# A Nanobody Against a Roadblock/LAMTOR2 Domain Protein

## The target and its site

The target was a Roadblock/LAMTOR2 domain-containing protein from the bacterium Labilithrix, and the chain used may be only one domain of it.

Target sequence: MQERRKQRSGSRDEALRLLLESVLRRSEASSIAVVDEYGLVVGGAGDEHELDILGAVAEPAASGPMSEACEQLTNGTDVLSRAVSTAHGTMFLAALGERVPRMHEAARGIERIFAMTG

The binder was a nanobody, a single antibody domain that meets its target mainly through three loops, CDR1, CDR2 and CDR3. Both chains are numbered sequentially from their first residue.

Starting nanobody sequence: QVQLVESGGGLVQAGGSLRLSCAASGSIYGINRMGWYRQAPGKQRELVAVINSKGKTKYADSVEGRSTISSDNAKNTVYLQLSSLKPEDTAVYYCNALVFYADPSRGVGNYWGQGTQVTVSS

Here is the predicted structure of the unmutated complex.
Amino acid sequence: MQERRKQRSGSRDEALRLLLESVLRRSEASSIAVVDEYGLVVGGAGDEHELDILGAVAEPAASGPMSEACEQLTNGTDVLSRAVSTAHGTMFLAALGERVPRMHEAARGIERIFAMTG
Amino acid sequence: QVQLVESGGGLVQAGGSLRLSCAASGSIYGINRMGWYRQAPGKQRELVAVINSKGKTKYADSVEGRSTISSDNAKNTVYLQLSSLKPEDTAVYYCNALVFYADPSRGVGNYWGQGTQVTVSS
């Protein structure tokens, strides 16, 4: 039972890592992350410090214009963020940069990854 | 310059309780999120509980119903109350925090404590 849960979690983590790495490679962004409702980066690709920034700004950026404080955290770099409804709650697909091609396809991939059962 | 200091670990009998504390110090404006992770020998580090600046909490399934995370924002301190302790809860418990630096040009910083041992005897 514990082994199956760990394997499922590890498989989900690997699938998410591969998806995000693929999306980042085709993007005009330096980093991309999936951030949960608690501000935890549940998956990411890119620079570790930038992933921490995305953890802090993903939800605000998806909710509308960012506050001045949030814009200071990104030092004027654009943040693209999209809420993704998943079986594990609302997630935020967020990138630090100008463009993420086919972001809706990436979001659907995230939904499928979090729908995985054993 | 930012430090996380854990306290409250130790040896406890199965069925007992412990309260862990983690205080963040240094030139910080506030805390985005704080939480607790644990690592047993030979195992990967796992989330135990997290609380964000809005007070939302998340717990690992293994401690749901027998743990409570809370914060004292005036002291930049997070607490984890563990009850109904079991031998499988034996681990080093690490505090983690994403802080906002007092200097806004520095942005955020991600910090880990040195860890505190919790040992649950049968």
């Amino acid at each position: 039972m514990q082994e199956r849960r760990k394997q499922r979690s590890g498989s989900r983590d690997e699938a998410l890592r591969l998806l995000l790495e693929s999306v980042l490679r085709r993007s005009e962004a330096s980093s991309i992350a999936v951030v949960d409702e608690y501000g935890l980066v549940v998956g990411g690709a890119g620079d570790e410090h930038e992933l921490d920034i995305l953890g802090a700004v993903a939800e605000p950026a998806a909710s509308g214009p960012m506050s001045e404080a949030c814009e200071q955290l990104t030092n004027g770099t654009d943040v693209l963020s999209r809420a993704v409804s998943t079986a594990h709650g609302t997630m935020f697909l967020a990138a630090l940069g100008e463009r993420v091609p086919r972001m809706h396809e990436a979001a659907r991939g995230i939904e499928r990854i979090f729908a995985m059962t054993g | 310059q930012v430090q996380l200091v854990e306290s409250g670990g130790g040896l406890v009998q199965a069925g007992g309780s412990l309260r862990l504390s983690c205080a963040a110090s240094g030139s910080i404006y506030g805390i985005n999120r704080m939480g607790w992770y644990r690592q047993a020998p030979g195992k990967q580090r796992e989330l135990v509980a997290v609380i964000n600046s809005k007070g939302k909490t998340k717990y690992a399934d293994s401690v749901e119903g027998r743990s409570t995370i809370s914060s004292d924002n005036a002291k930049n301190t997070v607490y984890l109350q563990l009850s109904s302790l079991k031998p499988e809860d034996t681990a080093v418990y690490y505090c983690n925090a994403l802080v906002f630096y007092a200097d806004p040009s520095r942005g955020v910083g991600n910090y880990w404590g040195q860890g505190t041992q919790v040992t649950v005897s049968s």

The structures were computed, and so were the effects: each rests on how a structure prediction model judged the interface, not on a laboratory measurement.

The target's site had two parts. One was a loop, D36 to L40, carrying two acids, the aromatic Y38 and an exposed backbone at G39. The other was a helical surface where small and nonpolar residues (I53, A56, A69, C70, L73) lay near the polar H49 and D52.

In the starting model, CDR1 and CDR2 covered the loop. The binder's R33 hydrogen-bonded to the backbone of G39, N52 did the same at E37, and V50 lay against L40. K56 and K58 formed salt bridges with E37 and D36, while K54 paired with E59. CDR3 covered the helices: L98 touched D52, F100 met L73, V108 spanned D52, I53 and L73, and N110 hydrogen-bonded to D52. N32 of CDR1 also reached A56.

Each trial below was compared with the reference, meaning the best design so far. A variant replaced the reference only if it was predicted to be better.

## CDR3 on the helices, R33 on the loop

Trial 1 combined two CDR3 substitutions, Y101G and V108A. The pair was predicted to be strongly deleterious, and the reference was kept. Y101 had made no lasting contact with the target, whereas V108 had sat against D52, I53 and L73. The variant was not placed reliably, so its new contacts cannot be read. Alanine offers less nonpolar surface than valine, which may have mattered, but this trial could not separate the two changes.

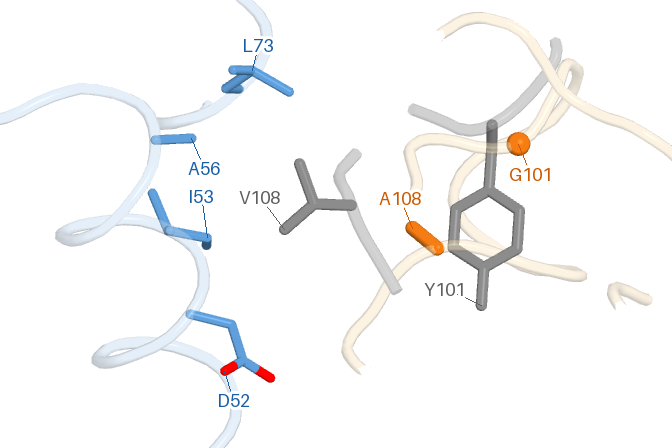
Y101G and V108A, laid onto the earlier design's pose, near target residues D52, I53, A56 and L73; the old side chains are gray, the new ones orange and the target's residues blue. The close-ups each come from a single predicted structure, whose polar contacts are dashed; only those that persist from model to model count as bonds in the text.

Trial 2 made a single CDR1 substitution, R33A. It was predicted to be strongly deleterious, so R33 stayed in the reference. This arginine had hydrogen-bonded to the backbone of G39 and rested against G39 and L40. Alanine's short, nonpolar side chain cannot form that hydrogen bond, a likely reason for the loss, although the model gave no dependable arrangement for the variant.

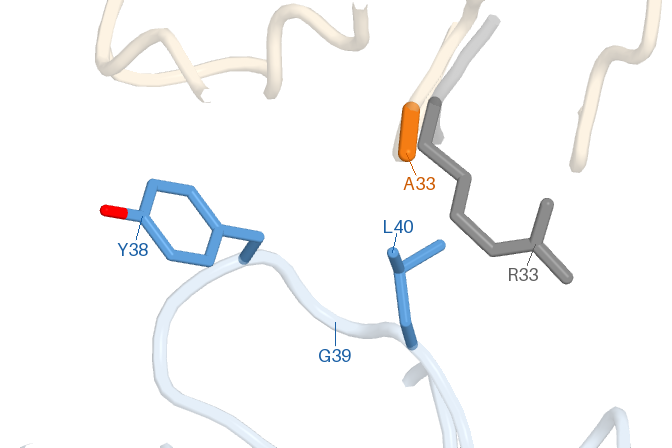
R33A in CDR1, near target residues Y38, G39 and L40.

Trial 3 tested R106H in CDR3. The substitution was predicted to be neutral, and the reference did not change. R106 had only grazed the target's H49, and H106 made no lasting contact at all. With so little contact to lose, a small effect is unsurprising.

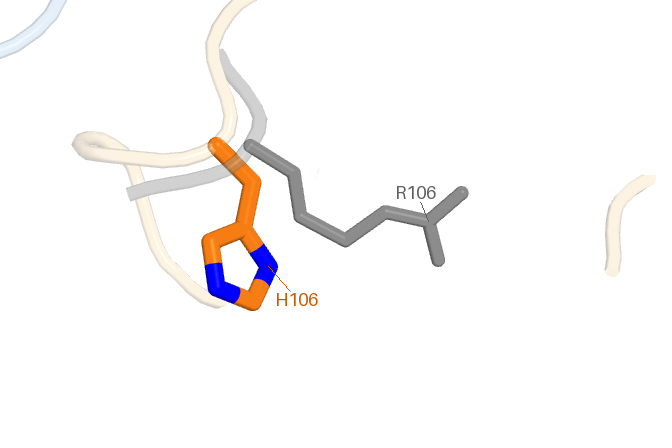
R106H in CDR3, with no target residue close enough to be drawn.

## CDR1 and CDR2 along the acidic loop

Trial 4 joined N32L in CDR1 to K54N in CDR2. Together they were predicted to be strongly deleterious and were not adopted. Before the change, N32 had lain against A56 and K54 had formed a salt bridge with E59. Asparagine is uncharged, so N54 could not have kept that salt bridge. How much each substitution contributed remains open, since they were made together and the variant's pose was uncertain.

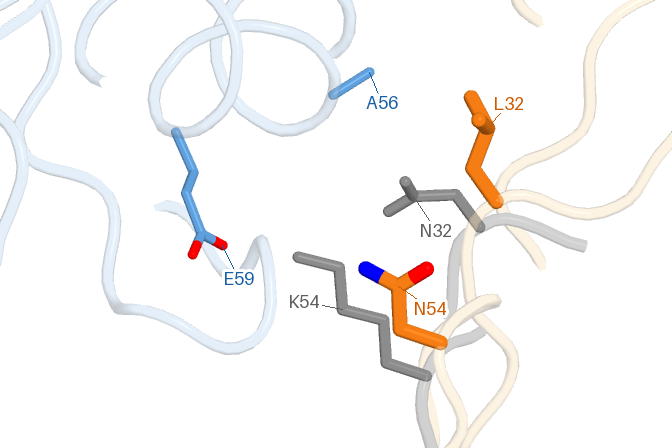
N32L and K54N, near target residues A56 and E59.

Trial 5 paired R33K in CDR1 with N52P in CDR2. This combination, too, was predicted to be strongly deleterious, leaving the reference as it was. Both original residues had hydrogen-bonded to the target's backbone, R33 at G39 and N52 at E37. Proline's side chain has no polar group, so it could not replace the asparagine's bond, whereas lysine can still form hydrogen bonds. That makes N52P a plausible contributor, but neither change was isolated and no trustworthy pose was obtained.

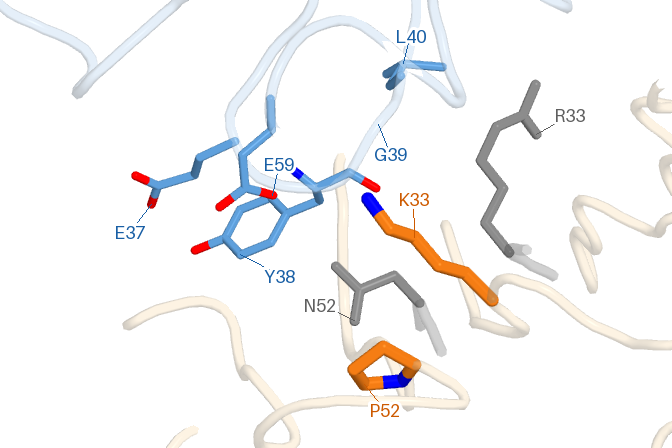
R33K and N52P, near target residues E37, Y38, G39, L40 and E59.

Trial 6 returned to the same CDR2 position with N52T alone. The substitution was predicted to be beneficial, and T52 entered the reference. The asparagine's hydrogen bond to the backbone of E37 disappeared, and T52 instead lay against the ring of Y38. Elsewhere, L98 gained contact with A56, and F100 gained A69 and C70, while the salt bridge from K54 to E59 was lost. Threonine carries a methyl group that can suit an aromatic neighbor, and the broader CDR3 contact may also have helped.

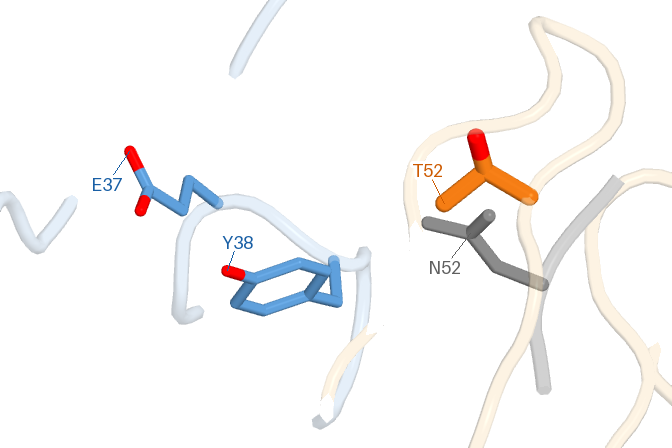
N52T in CDR2, near target residues E37 and Y38.

## CDR3 across the helical surface

Trial 7 introduced Y101L in CDR3. It was predicted to be beneficial and was carried forward. Neither the old tyrosine nor the new leucine held a lasting contact with the target. The one recorded gain was at a neighboring position, where F100 now also touched A56. An indirect effect on the loop is possible, but the contacts do not establish it.

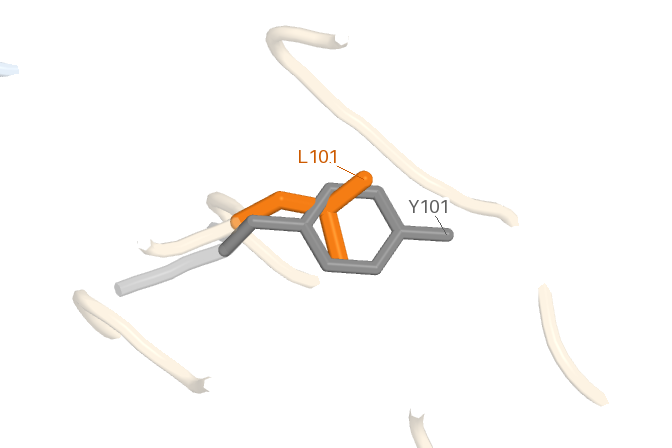
Y101L in CDR3, with no target residue close enough to be drawn.

Trial 8 placed a larger nonpolar residue at position 108 through V108L. The change was predicted to be neutral, so valine remained in the reference. L108 kept all three of valine's partners, D52, I53 and L73, but L98 and F100 both lost their contact with A56. The similar nonpolar character of the two side chains fits the small net effect.

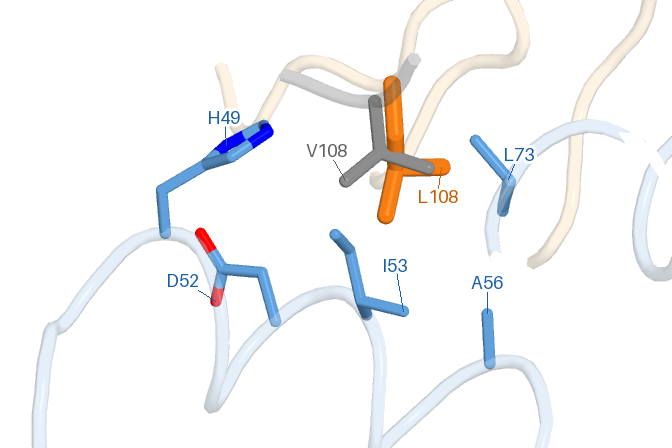
V108L in CDR3, near target residues H49, D52, I53, A56 and L73.

Trial 9 combined T57L in CDR2 with L98Y in CDR3. The double variant was predicted to be strongly deleterious and was set aside. T57 had made only marginal contact with Y38, while L98 had sat against D52 and A56. The more substantial contact was therefore at 98, where tyrosine is bulkier and more polar than leucine. The new arrangement could not be modelled with confidence, however, and the two effects remain entangled.

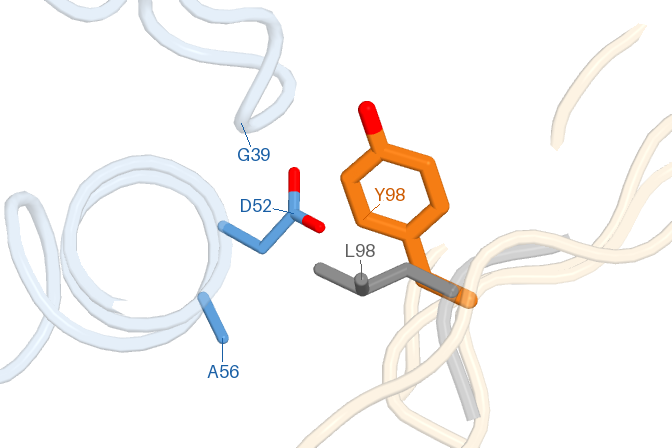
L98Y in CDR3, near target residues G39, D52 and A56.

## Position 52 and the reach of CDR1

Trial 10 replaced the reference's threonine in CDR2 through T52L. This single substitution was predicted to be strongly deleterious, and T52 was retained. Yet L52 still lay against Y38, just as threonine had. Leucine is larger and lacks threonine's hydroxyl group, but the listed contacts do not show why either difference should cost so much.

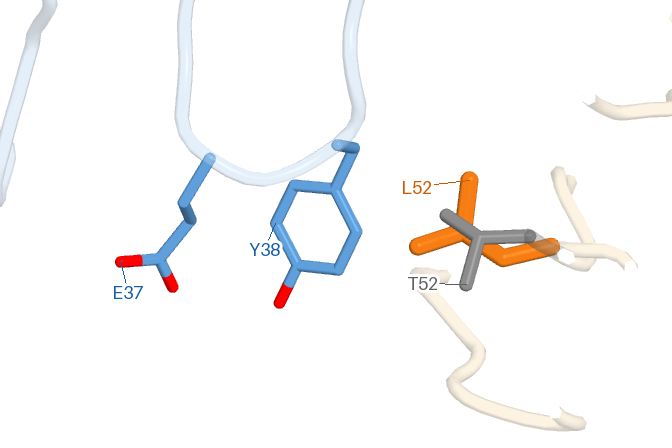
T52L in CDR2, near target residues E37 and Y38.

Trial 11 shortened a CDR1 side chain with N32S. It was predicted to be deleterious, though less severely than the strongest failures, and N32 stayed. The asparagine had rested against A56, which the smaller serine only brushed. F100 also lost its contact with A69. A new salt bridge between K56 and the target's E59 evidently did not compensate. Serine's smaller size offers a simple explanation for the weaker contact at A56.

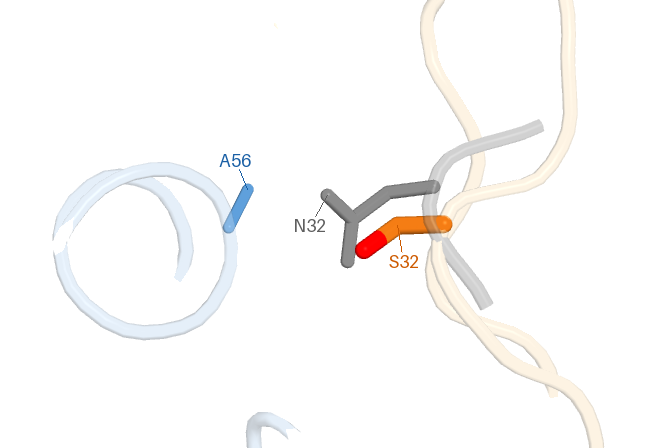
N32S in CDR1, near target residue A56.

Trial 12 made two CDR1 substitutions, Y29L and R33K. The pair was predicted to be deleterious, and neither change was kept. Y29 had packed against A69, but L29 had no lasting contact, and F100 lost A69 as well. K33, by contrast, preserved the hydrogen bond to the backbone of G39 and touched both G39 and L40. The visible losses thus lay around A69, which hints at a role for the tyrosine's aromatic ring without proving that Y29L alone was responsible.

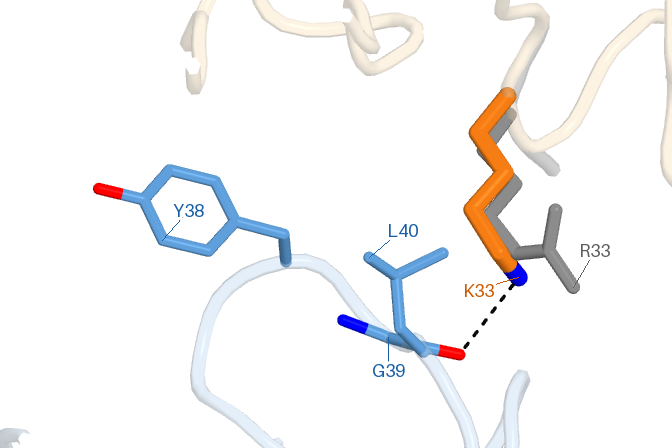
R33K in CDR1, near target residues Y38, G39 and L40.

Trial 13 coupled T52I in CDR2 with G107F in CDR3. Their combined effect was predicted to be deleterious, so the reference stood. I52 kept the contact with Y38, and F107 packed against L73, which G107 had hardly reached. Against that gain, Y29 lost A69, and F100 lost both A69 and C70. The bulky phenylalanine may have disturbed its surroundings, but the trial cannot assign the losses to either substitution.

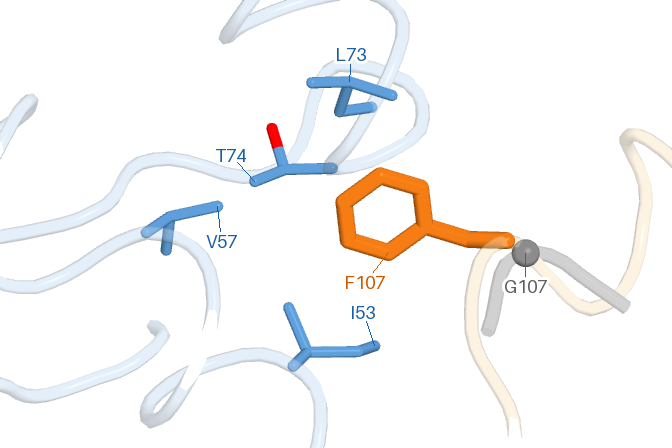
G107F in CDR3, near target residues I53, V57, L73 and T74.

## CDR3 and its CDR1 neighbors

Trial 14 tested V108A by itself. It was predicted to be strongly deleterious, and valine was kept. V108 had covered D52, I53 and L73; the alanine variant had no reliable pose from which to read replacements. Loss of nonpolar side-chain surface is the likeliest reason. The result also shows that, in this later reference, V108A was harmful without any change at position 101.

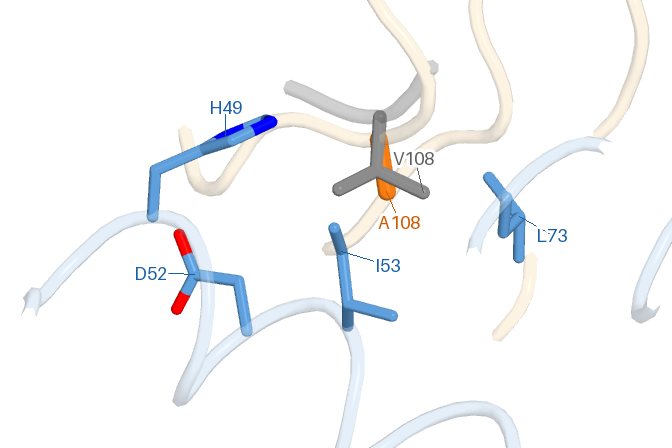
V108A in CDR3, near target residues H49, D52, I53 and L73.

Trial 15 examined L98W, also in CDR3. The substitution was predicted to be strongly deleterious, and L98 remained. Leucine had contacted D52 and A56, whereas the tryptophan variant was not modelled in a dependable position. Tryptophan is much larger, so a lack of room is a reasonable inference.

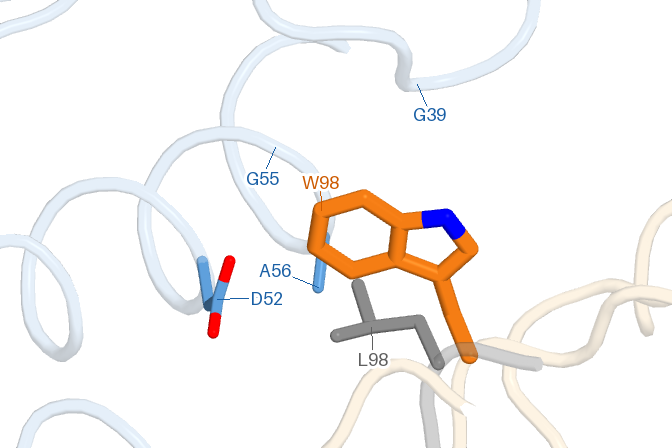
L98W in CDR3, near target residues G39, D52, G55 and A56.

Trial 16 brought together G30S in CDR1 and V108I in CDR3. The combination was predicted to be beneficial, and both residues joined the reference. Position 30 had no lasting target contact before or after. I108 kept its packing on L73 but no longer held D52 or I53. The contact list therefore does not explain the improvement, nor does it show which substitution deserves the credit.

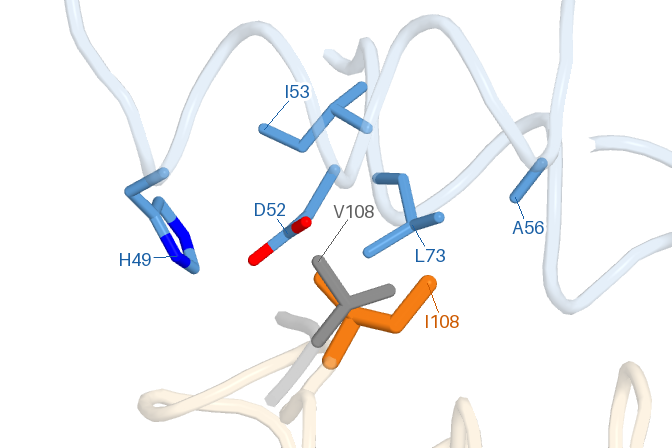
V108I in CDR3, near target residues H49, D52, I53, A56 and L73.

Trial 17 paired Y29F in CDR1 with S105E in CDR3. The two were predicted to be neutral together, and the reference was left unchanged. F29 kept the tyrosine's contact with A69, while position 105 touched nothing steadily in either form. Phenylalanine retains the aromatic ring and lacks only the hydroxyl group, which is consistent with the small effect.

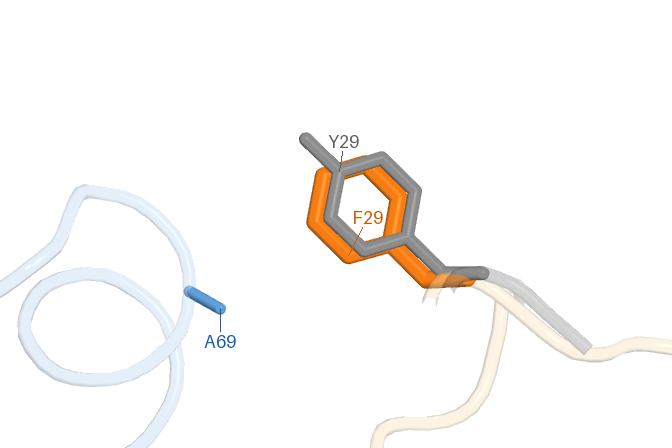
Y29F in CDR1, near target residue A69.

## The complete interface

The best design overall was the reference after trial 16, carrying N52T, Y101L, G30S and V108I. Relative to the starting nanobody, the four together were predicted to be strongly beneficial.

Final nanobody sequence: QVQLVESGGGLVQAGGSLRLSCAASGSIYSINRMGWYRQAPGKQRELVAVITSKGKTKYADSVEGRSTISSDNAKNTVYLQLSSLKPEDTAVYYCNALVFLADPSRGIGNYWGQGTQVTVSS

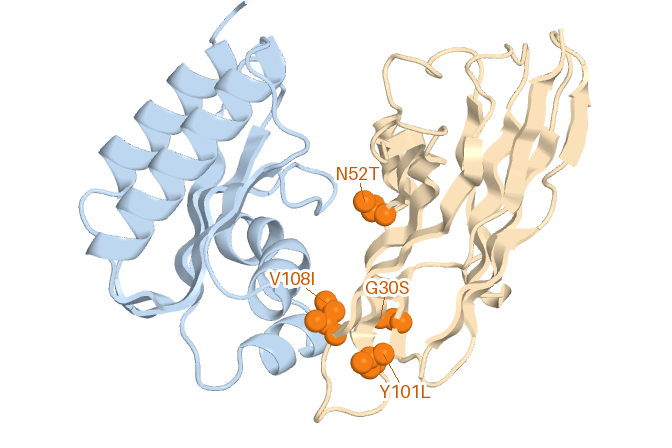
The whole final complex, with the target pale blue, the binder pale orange and the substituted side chains N52T, Y101L, G30S and V108I as orange spheres.

## What this target wants from a binder

At the acidic loop, the predictions favor a long, hydrogen-bonding side chain at position 33. Arginine served throughout, and alanine alone was strongly unfavorable. Lysine could preserve the contact with G39, but it was tested only alongside other changes, so its own cost is unknown. Position 52 favored threonine against Y38 over both asparagine and leucine; isoleucine and proline were unfavorable only in combinations. K56 and K58 complement the acids E37 and D36, an arrangement worth preserving, though neither lysine was varied.

On the helical surface, position 108 calls for a nonpolar side chain larger than alanine. Valine and leucine were comparable, and isoleucine appeared in a favorable pair. Position 98 favored leucine; tryptophan was strongly unfavorable, and tyrosine was part of an unfavorable pair. F100 spans A56, A69, C70 and L73 in the final model, and N110 hydrogen-bonds to D52. Both look important, but neither was tested.

In CDR1, asparagine at 32 was favored over serine for reaching A56, and an aromatic residue at 29 appears to suit A69. Contact alone is an incomplete guide: Y101L was favorable without touching the target, while T52L was unfavorable despite keeping its contact with Y38. The predictions therefore favor conserving the charged and hydrogen-bonding pattern at the loop, keeping moderate nonpolar side chains over the helices, and avoiding both alanine at 108 and oversized rings at 98.